Interviewer: The target is an acyl-CoA thioesterase from a Bacteroidales bacterium, with this sequence: MTNPKPHEFFHSIPIQIRFNDIDKLEHVNNSVYQQFYDLGKVDYFDLVLGEHMDWNVEGLVIASISIEFLISIQLHDKIEVRSKVYEIGNKSLKMKQEIFNLTTGTVASTSKSVMVNYSNSQMKTLPIPDKWRERISAYEKDLSF

The starting design is an 88-residue minibinder: LRRRWRGGRMVQIGPLRVLYNVPVDPDRGVMVQVQAPAQSPEDEERIIREAERIAEAAARTGDFEDFERRLEELAREFGLPADFFADY

Structure prediction before any mutation:
Amino acid sequence: MTNPKPHEFFHSIPIQIRFNDIDKLEHVNNSVYQQFYDLGKVDYFDLVLGEHMDWNVEGLVIASISIEFLISIQLHDKIEVRSKVYEIGNKSLKMKQEIFNLTTGTVASTSKSVMVNYSNSQMKTLPIPDKWRERISAYEKDLSF
Amino acid sequence: LRRRWRGGRMVQIGPLRVLYNVPVDPDRGVMVQVQAPAQSPEDEERIIREAERIAEAAARTGDFEDFERRLEELAREFGLPADFFADY
Repeated sequence: MTNPKPHEFFHSIPIQIRFNDIDKLEHVNNSVYQQFYDLGKVDYFDLVLGEHMDWNVEGLVIASISIEFLISIQLHDKIEVRSKVYEIGNKSLKMKQEIFNLTTGTVASTSKSVMVNYSNSQMKTLPIPDKWRERISAYEKDLSF
Repeated sequence: LRRRWRGGRMVQIGPLRVLYNVPVDPDRGVMVQVQAPAQSPEDEERIIREAERIAEAAARTGDFEDFERRLEELAREFGLPADFFADY
């Protein structure tokens, strides 16, 4: 099977660009893009898992993230963060995200991240709970995990 | 418009964070920012120099998979728990 469809995003949230997000070149500061992606992550897992994480028990932490800056974003642009889990491992999952600019009709940025289930009280990584795996699998209808 | 920079990347692996921007003007140097917490000033300085070298090479070659791989190797050396990558 060599002709995969592009991954389809089922999750998005609008992002409010604040005046303080803008650098002196009148573009969203590159350091702020990660904050937008973090908001997408929080909303995604609140919605999909149906509960808030308690890191004393267990919760997803970002092990790595990469961001590509493609096209600048301006103060009055309308943007959204799109988020998708595309792989679930034993103790980790991989999320792809993008910032889509609704004003210009373009992808302004892309991101991939690896998140690991971690327990602060045990000070170690844990397997992804079956409950989380089932909920994410049900949400990401175009993928098989 | 993006007159000074025409693109860039940020990668964060554990406590290691490396950002670079590619200038529009080819005669200008690549801008690199590194955050690399370490247990000693000597280790921190070495990590920063290595991360800068890796970022500058990536900017020249465009080989971003190599960029990420080399940063993962560097992060393993200086900041991640032994089992961080064991069961990705």

Where does it sit?

Designer: Its first strand pairs with the target strand running from Ala63 to Phe69. Along it, binder Arg9 forms a salt bridge with target Glu68, and binder Met10 lies against target Ile67 and Phe69. The binder's N-terminal loop reaches target Leu25 and Leu70, and its C-terminal tail reaches Lys91, Val114 and Val116. All structures and binding outcomes here come from a prediction model, not from measurement.

Interviewer: What does the substitution G7E do?

Designer: It makes a poorer predicted binder, so the starting design remains the parent. Binder Gly7, in the first strand, only grazes target Phe69, and with glutamate the model finds no reliable placement for the binder. An added negative charge may be unwelcome so near target Glu68.

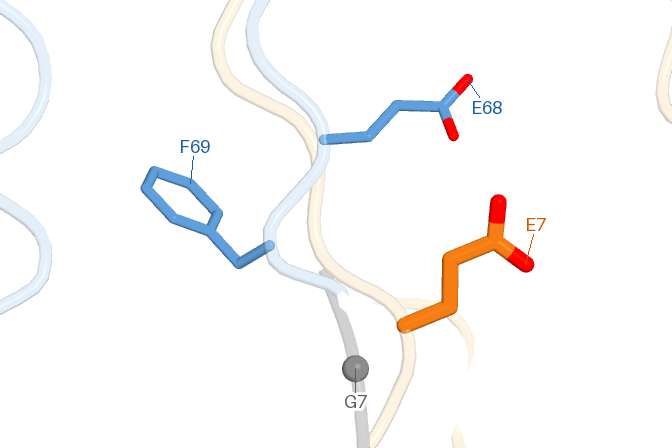
G7E beside target Glu68 and Phe69, with the old side chain gray, the new one orange and target residues blue. In every panel, a dashed line is a polar contact in that particular model; only those that persist from model to model count as bonds in the text.

Interviewer: How about G8A+R17Q+N21H+Y88F?

Designer: This candidate is a better predicted binder and becomes the parent. Binder Ala8 keeps the glycine's backbone hydrogen bond to target Phe69 and adds a methyl group against that residue. In the second strand, Gln17 gives up the arginine's hydrogen bond to target Gln34, and His21 has no steady contact where asparagine skimmed Asn30. In the tail, Phe88 keeps target Val114 but loses Val116. Elsewhere, binder Glu68 gains packing on target Ser66, while binder Leu19 leaves Phe69. The alanine's nonpolar contact plausibly helps, but no substitution is isolated.

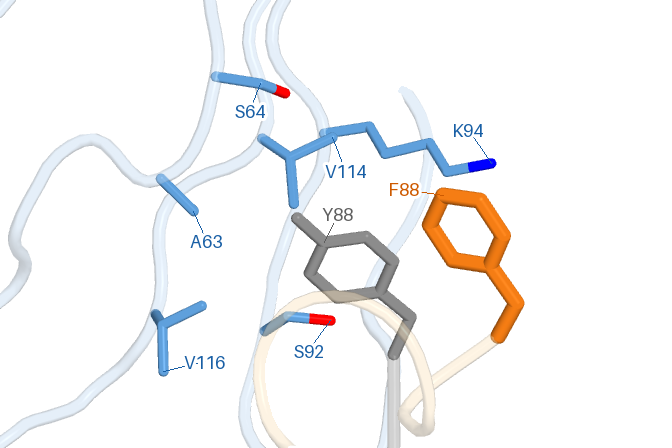
Y88F with target Ser92, Lys94, Val114 and Val116.

Interviewer: What comes of M10Y+G14I?

Designer: A far poorer predicted binder, which is dropped. In the parent, binder Met10 packs against target Ile67 and pairs with its backbone, while Gly14, in the loop after the strand, bonds to the backbone of target Ala63. The candidate has no dependable pose. A rigid ring may not fit where methionine bends, or isoleucine may resist a turn that glycine allows.

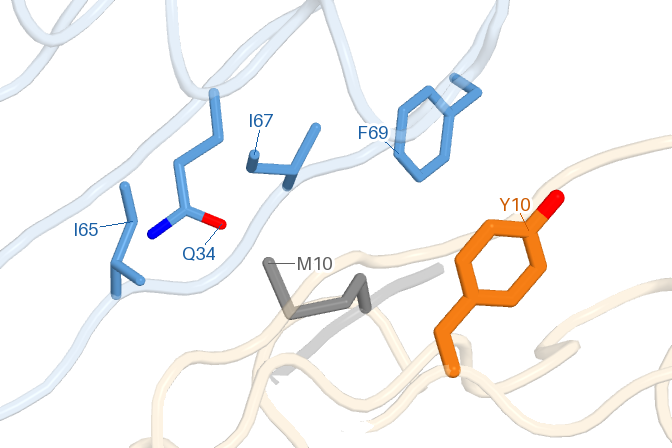
M10Y, laid onto the parent's pose, with target Gln34, Ile65, Ile67 and Phe69.

Interviewer: And R9E+Q12N?

Designer: Predicted binding is far poorer, and the parent stays. Binder Arg9 pairs its positive charge with target Glu68, so glutamate would presumably turn attraction into repulsion. Binder Gln12 bonds to the backbone of target Ile65, and asparagine is generally less suited to a strand. Either could matter, and no trustworthy pose emerges to separate them.

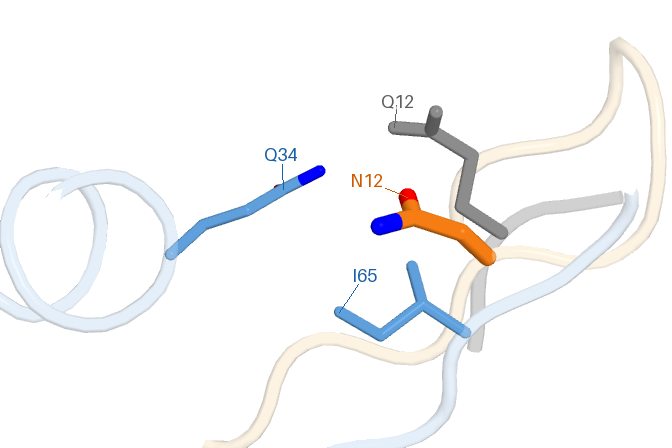
Q12N, laid onto the parent's pose, with target Gln34 and Ile65.

Interviewer: What about R9H alone?

Designer: It is a poorer predicted binder and is not kept. Histidine still rests against target Glu68, but the salt bridge is gone. Since it is shorter than arginine and mostly uncharged, I infer that this position benefits from a long, positive side chain.

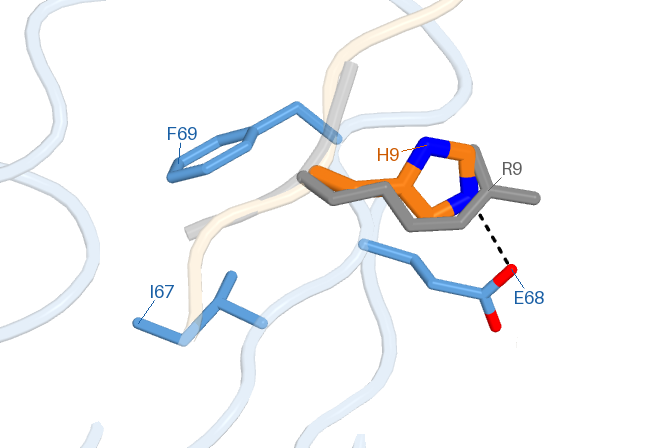
R9H with target Ile67, Glu68 and Phe69.

Interviewer: How does E68L fare?

Designer: Predicted binding is about the same, so the parent stands. This is the binder's own Glu68, in its second helix, which hydrogen-bonds to target Ser66 and packs against it. Leucine makes no lasting contact, which suggests that the hydrogen bond contributes little.

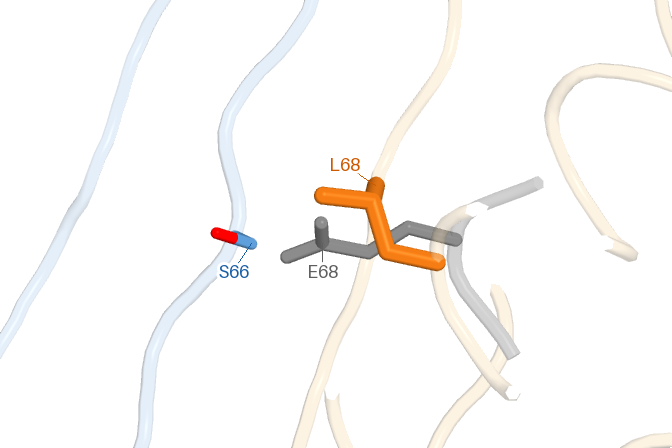
E68L with target Ser66.

Interviewer: What happens with Q12D+F64W?

Designer: The candidate is a far poorer predicted binder and is set aside. The parent has binder Gln12 paired with target Ile65 and binder Phe64, in the second helix, against target Ser66. The candidate cannot be placed with confidence. Aspartate, like asparagine, is a weak strand former, and tryptophan could crowd the helix against the target, but the two effects can't be separated.

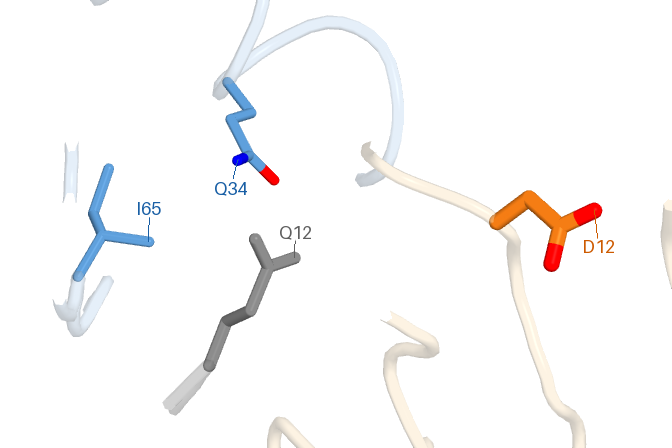
Q12D, laid onto the parent's pose, with target Gln34 and Ile65.

Interviewer: And R2K+M10V+E68S+F84Y?

Designer: That gives a far poorer predicted binder, with no reliable pose, and it is discarded. In the parent's N-terminal loop, Arg2 hydrogen-bonds to target Gln74, packs on Thr104 and forms a salt bridge with Asp77. Lysine keeps the charge but offers less hydrogen bonding, and valine lacks Met10's reach along target Ile67. Binder Glu68 bonds to target Ser66, and Phe84 only brushes target Thr125. I suspect the first two substitutions, without proof.

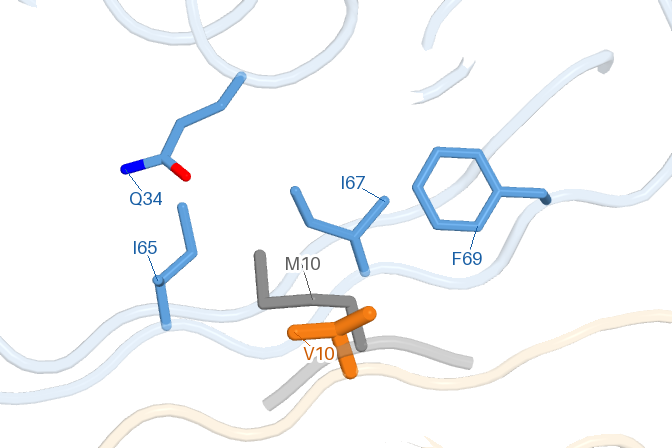
M10V with target Gln34, Ile65, Ile67 and Phe69.

Interviewer: What does R9S+M10I give?

Designer: A far poorer predicted binder, so the parent is unchanged. The model settles on no convincing pose. Binder Ser9 cannot form arginine's salt bridge with target Glu68, and branched Ile10 may sit less easily against target Ile67 than flexible methionine does.

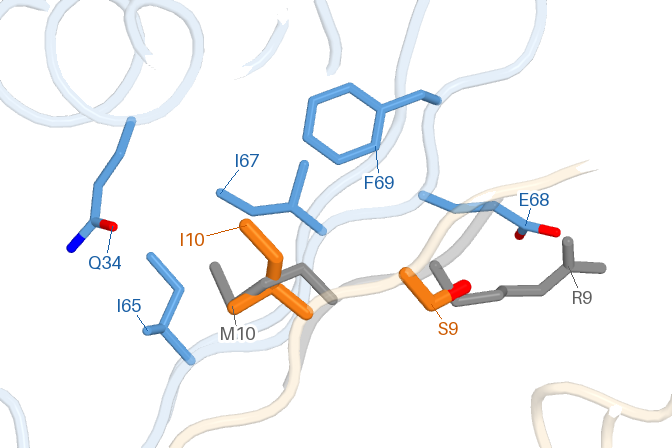
M10I and R9S with target Ile65, Ile67, Glu68 and Phe69.

Interviewer: How about G7Y?

Designer: It is a better predicted binder and takes over as the parent. Neither glycine nor tyrosine holds a steady target contact here, so the position's contacts don't explain the gain. Tyrosine may steady the binder's strand without bringing the negative charge that glutamate does.

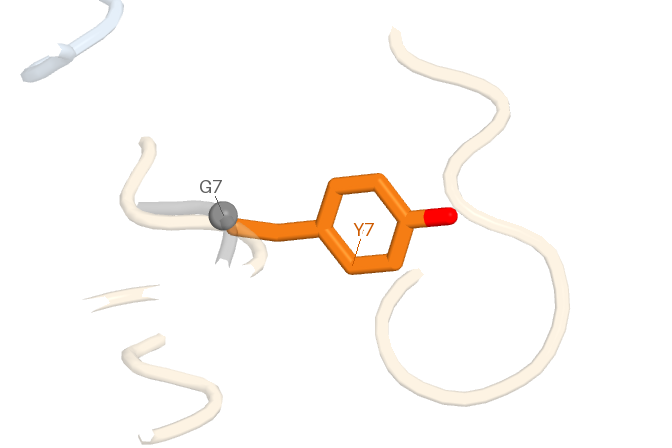
G7Y, with no target residue close enough to be drawn.

Interviewer: What is the result of R2Y+R4P+I13Q+P81K?

Designer: It comes out a far poorer predicted binder and is not carried forward. In this parent, binder Arg2 engages target Ile71, Ser72, Gln74, Asp77 and Thr104. Tyrosine keeps the hydrogen bonds to Ser72 and packs on His27, but loses the rest. Binder Arg4 has a salt bridge to target Asp23 and packs on His27 and Ser72, whereas proline merely grazes Ser72. Position 13 stays marginal, and Lys81 gains a hydrogen bond to the backbone of target Ala63. Losing the salt bridges probably outweighs the gains.

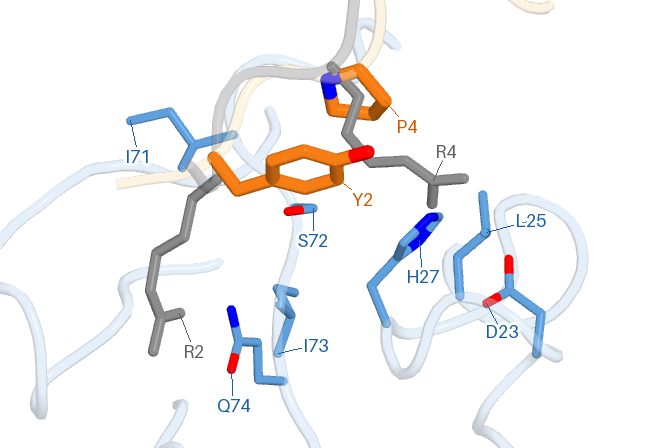
R2Y and R4P with target Asp23, His27, Ile71, Ser72 and Gln74.

Interviewer: And E65A?

Designer: The result is a poorer predicted binder, so Glu65 stays. This residue in the binder's second helix has no steady target contact as either amino acid. Binder Arg2 does lose its packing on target Thr104, but the contacts offer no clear explanation.

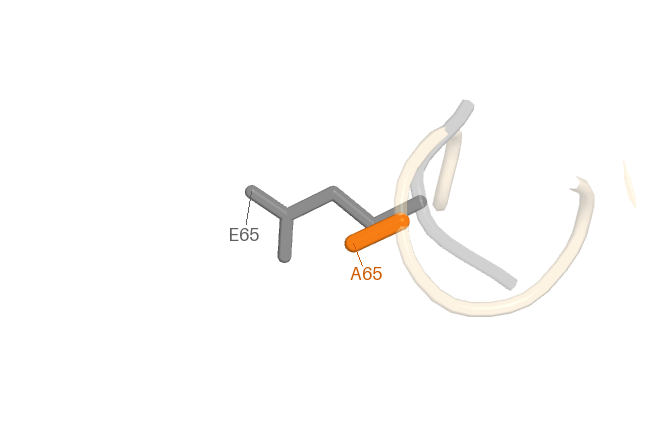
E65A, with no target residue close enough to be drawn.

Interviewer: What about R3Q+R4P+R9T+F88Y?

Designer: It is far poorer as a predicted binder and is dropped. Binder position 3 is peripheral before and after. Pro4 loses the salt bridge to target Asp23, Thr9 loses the one to target Glu68, and binder Arg2 lets go of its hydrogen bonds to Ser72 and Gln74. In the tail, Phe88 lies against target Glu87, Gly89 and Ser92 through Lys94, while Tyr88 lies on Ser92 and Val114. The lost charge pairs seem the likeliest cause.

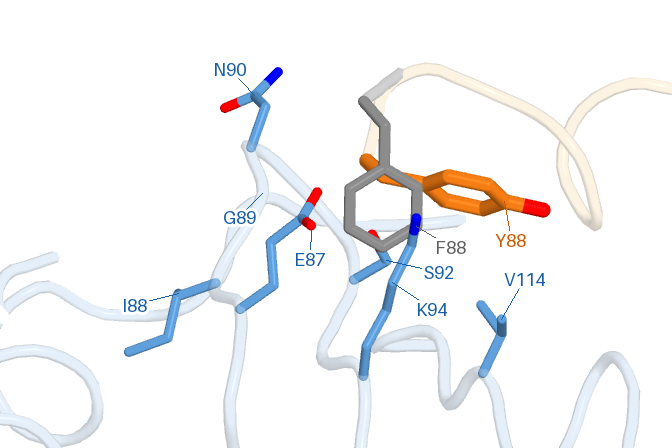
F88Y with target Glu87, Gly89, Ser92, Lys94 and Val114.

Interviewer: How does E68F+A86D turn out?

Designer: It is neither a better nor a poorer predicted binder to any clear degree, and the parent is retained. Binder Phe68 trades the glutamate's contacts with target Ser66 for packing on Ser64, and position 86 stays out of steady contact. The pose shifts, so that binder Asp83 gains target Lys91 and Thr125 while Arg2 loses its hydrogen bonds to Ser72 and Gln74. These changes may cancel.

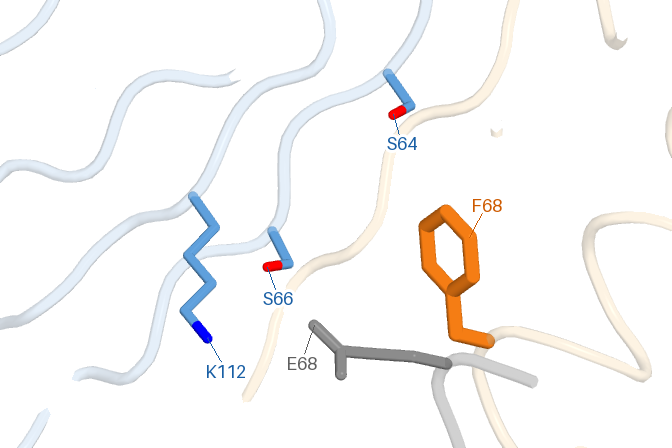
E68F with target Ser64, Ser66 and Lys112.

Interviewer: And L1M?

Designer: Predicted binding is essentially unchanged, and leucine stays. The binder's first residue goes from no steady contact to skimming target His27 and Ser72, apparently too lightly to matter.

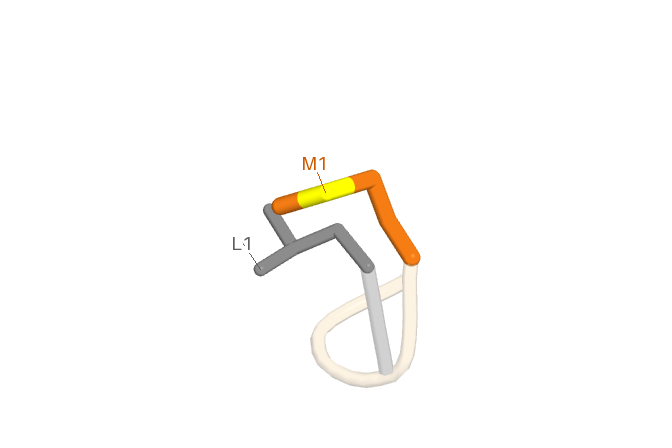
L1M, with no target residue close enough to be drawn.

Interviewer: What does F64V+F88W do?

Designer: The candidate is about level with the parent as a predicted binder and is not adopted. Binder Phe64 covers target Ser66, Ile67 and Glu68, which the smaller valine no longer reaches. Trp88 moves from the patch around target Ser92 to Ala63, Ser64 and Val114, and binder Arg9 gains a hydrogen bond to Ser66. Either the gains offset the losses, or both positions are fairly tolerant.

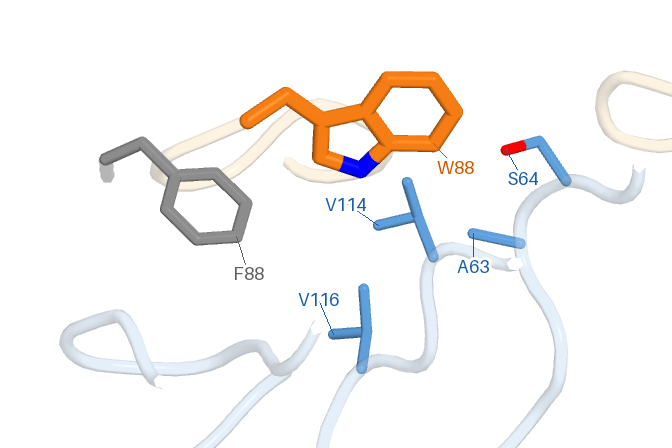
F88W, with the old binder laid onto the new pose, beside target Ala63, Ser64, Val114 and Val116.

Interviewer: How about R2Y+A8E?

Designer: This is a far poorer predicted binder, and the parent holds. Binder Tyr2 just brushes target His27, giving up arginine's whole network around Ser72, Gln74 and Asp77. Glu8 keeps alanine's contacts with target Phe69 and adds a hydrogen bond to Asn30. But the pose shifts, binder Arg4 loses target Asp23 and His27, and binder His21 loses the hydrogen bond it has to Asn30 in this parent. The detached N-terminal loop looks like the main cost, though either substitution could cause it.

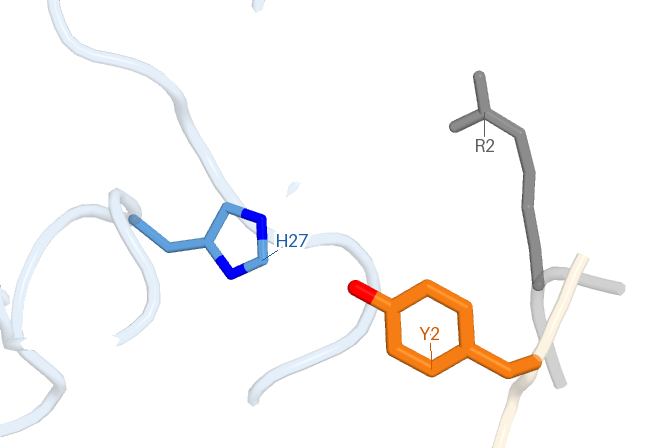
R2Y, with the old binder laid onto the new pose, beside target His27.

Interviewer: What comes of G29P+E68F?

Designer: A better predicted binder, which becomes the parent. Binder Phe68 gives up the hydrogen bond to target Ser66 but packs across both Ser64 and Ser66, whose small side chains leave room for a ring. Position 29 has no steady target contact either way, though proline may stiffen its loop. Because E68F brings no clear gain alongside A86D, I can't credit the phenylalanine alone.

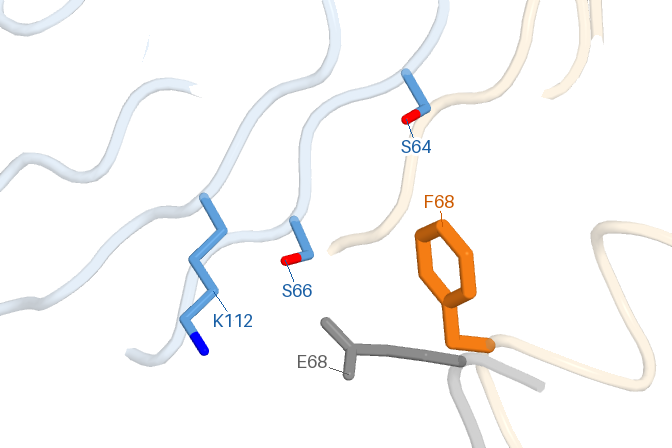
E68F with target Ser64, Ser66 and Lys112.

Interviewer: And A8Q+F68L+D87N+F88R?

Designer: Predicted binding is far poorer, so none of these is kept. Binder Gln8 preserves the contacts with target Phe69, and position 87 remains marginal. Leu68, however, loses target Ser64 and Ser66, and Arg88 loses Ser92 and Val114. Binder Arg2 also comes away from Ile71 and Ser72. Removing both aromatic rings may be costly, especially with a charge replacing the one beside a valine.

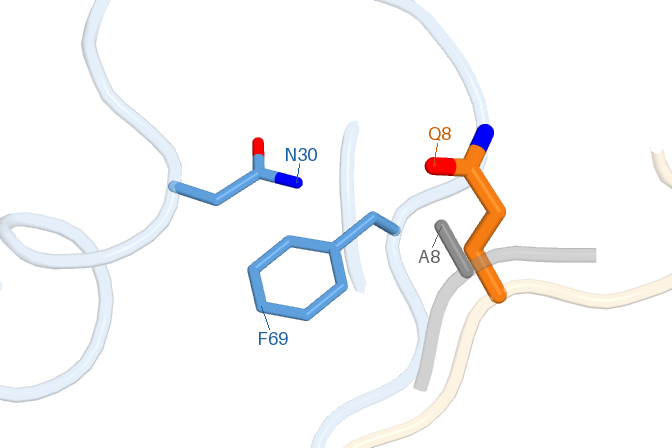
A8Q with target Asn30 and Phe69.

Interviewer: Which design is best overall?

Designer: The one carrying G7Y+G8A+R17Q+N21H+G29P+E68F+Y88F. It is a far better predicted binder than the start, with a confidently modelled interface, and its sequence is: LRRRWRYARMVQIGPLQVLYHVPVDPDRPVMVQVQAPAQSPEDEERIIREAERIAEAAARTGDFEDFFRRLEELAREFGLPADFFADF

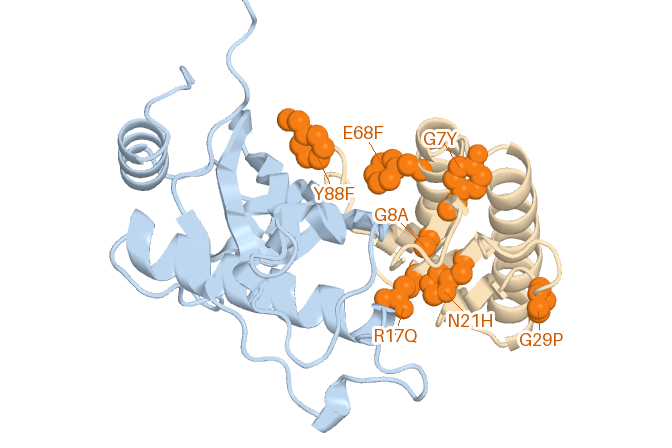
The whole final complex, with the target pale blue, the binder pale orange and side chains that differ from the start as orange spheres.

Interviewer: So what does this target want from a binder?

Designer: The predictions favor a strand whose backbone pairs with target Phe69, Ile67, Ile65 and Ala63, through binder Ala8, Met10, Gln12 and Gly14. They also favor arginines facing the target's acids: Arg2 at Asp77, Arg4 at Asp23 and Arg9 at Glu68. Only Arg9 is tested alone. Flexible Met10 covers target Ile67 and Phe69, while phenylalanines at binder positions 64, 68, 84 and 88 cover small or nonpolar target residues, including Ala63, Ser64, Ser66 and Val114, with some latitude in the choice. Binder Asp83 adds a salt bridge to target Lys91.

Away from steady contact, the predictions prefer binder Tyr7 and Glu65. They disfavor glutamate at position 7 and losing the positive charge at 9. Replacing Arg2, Arg4, Met10, Gln12 or Gly14 also looks best avoided, although those warnings rest on combined substitutions.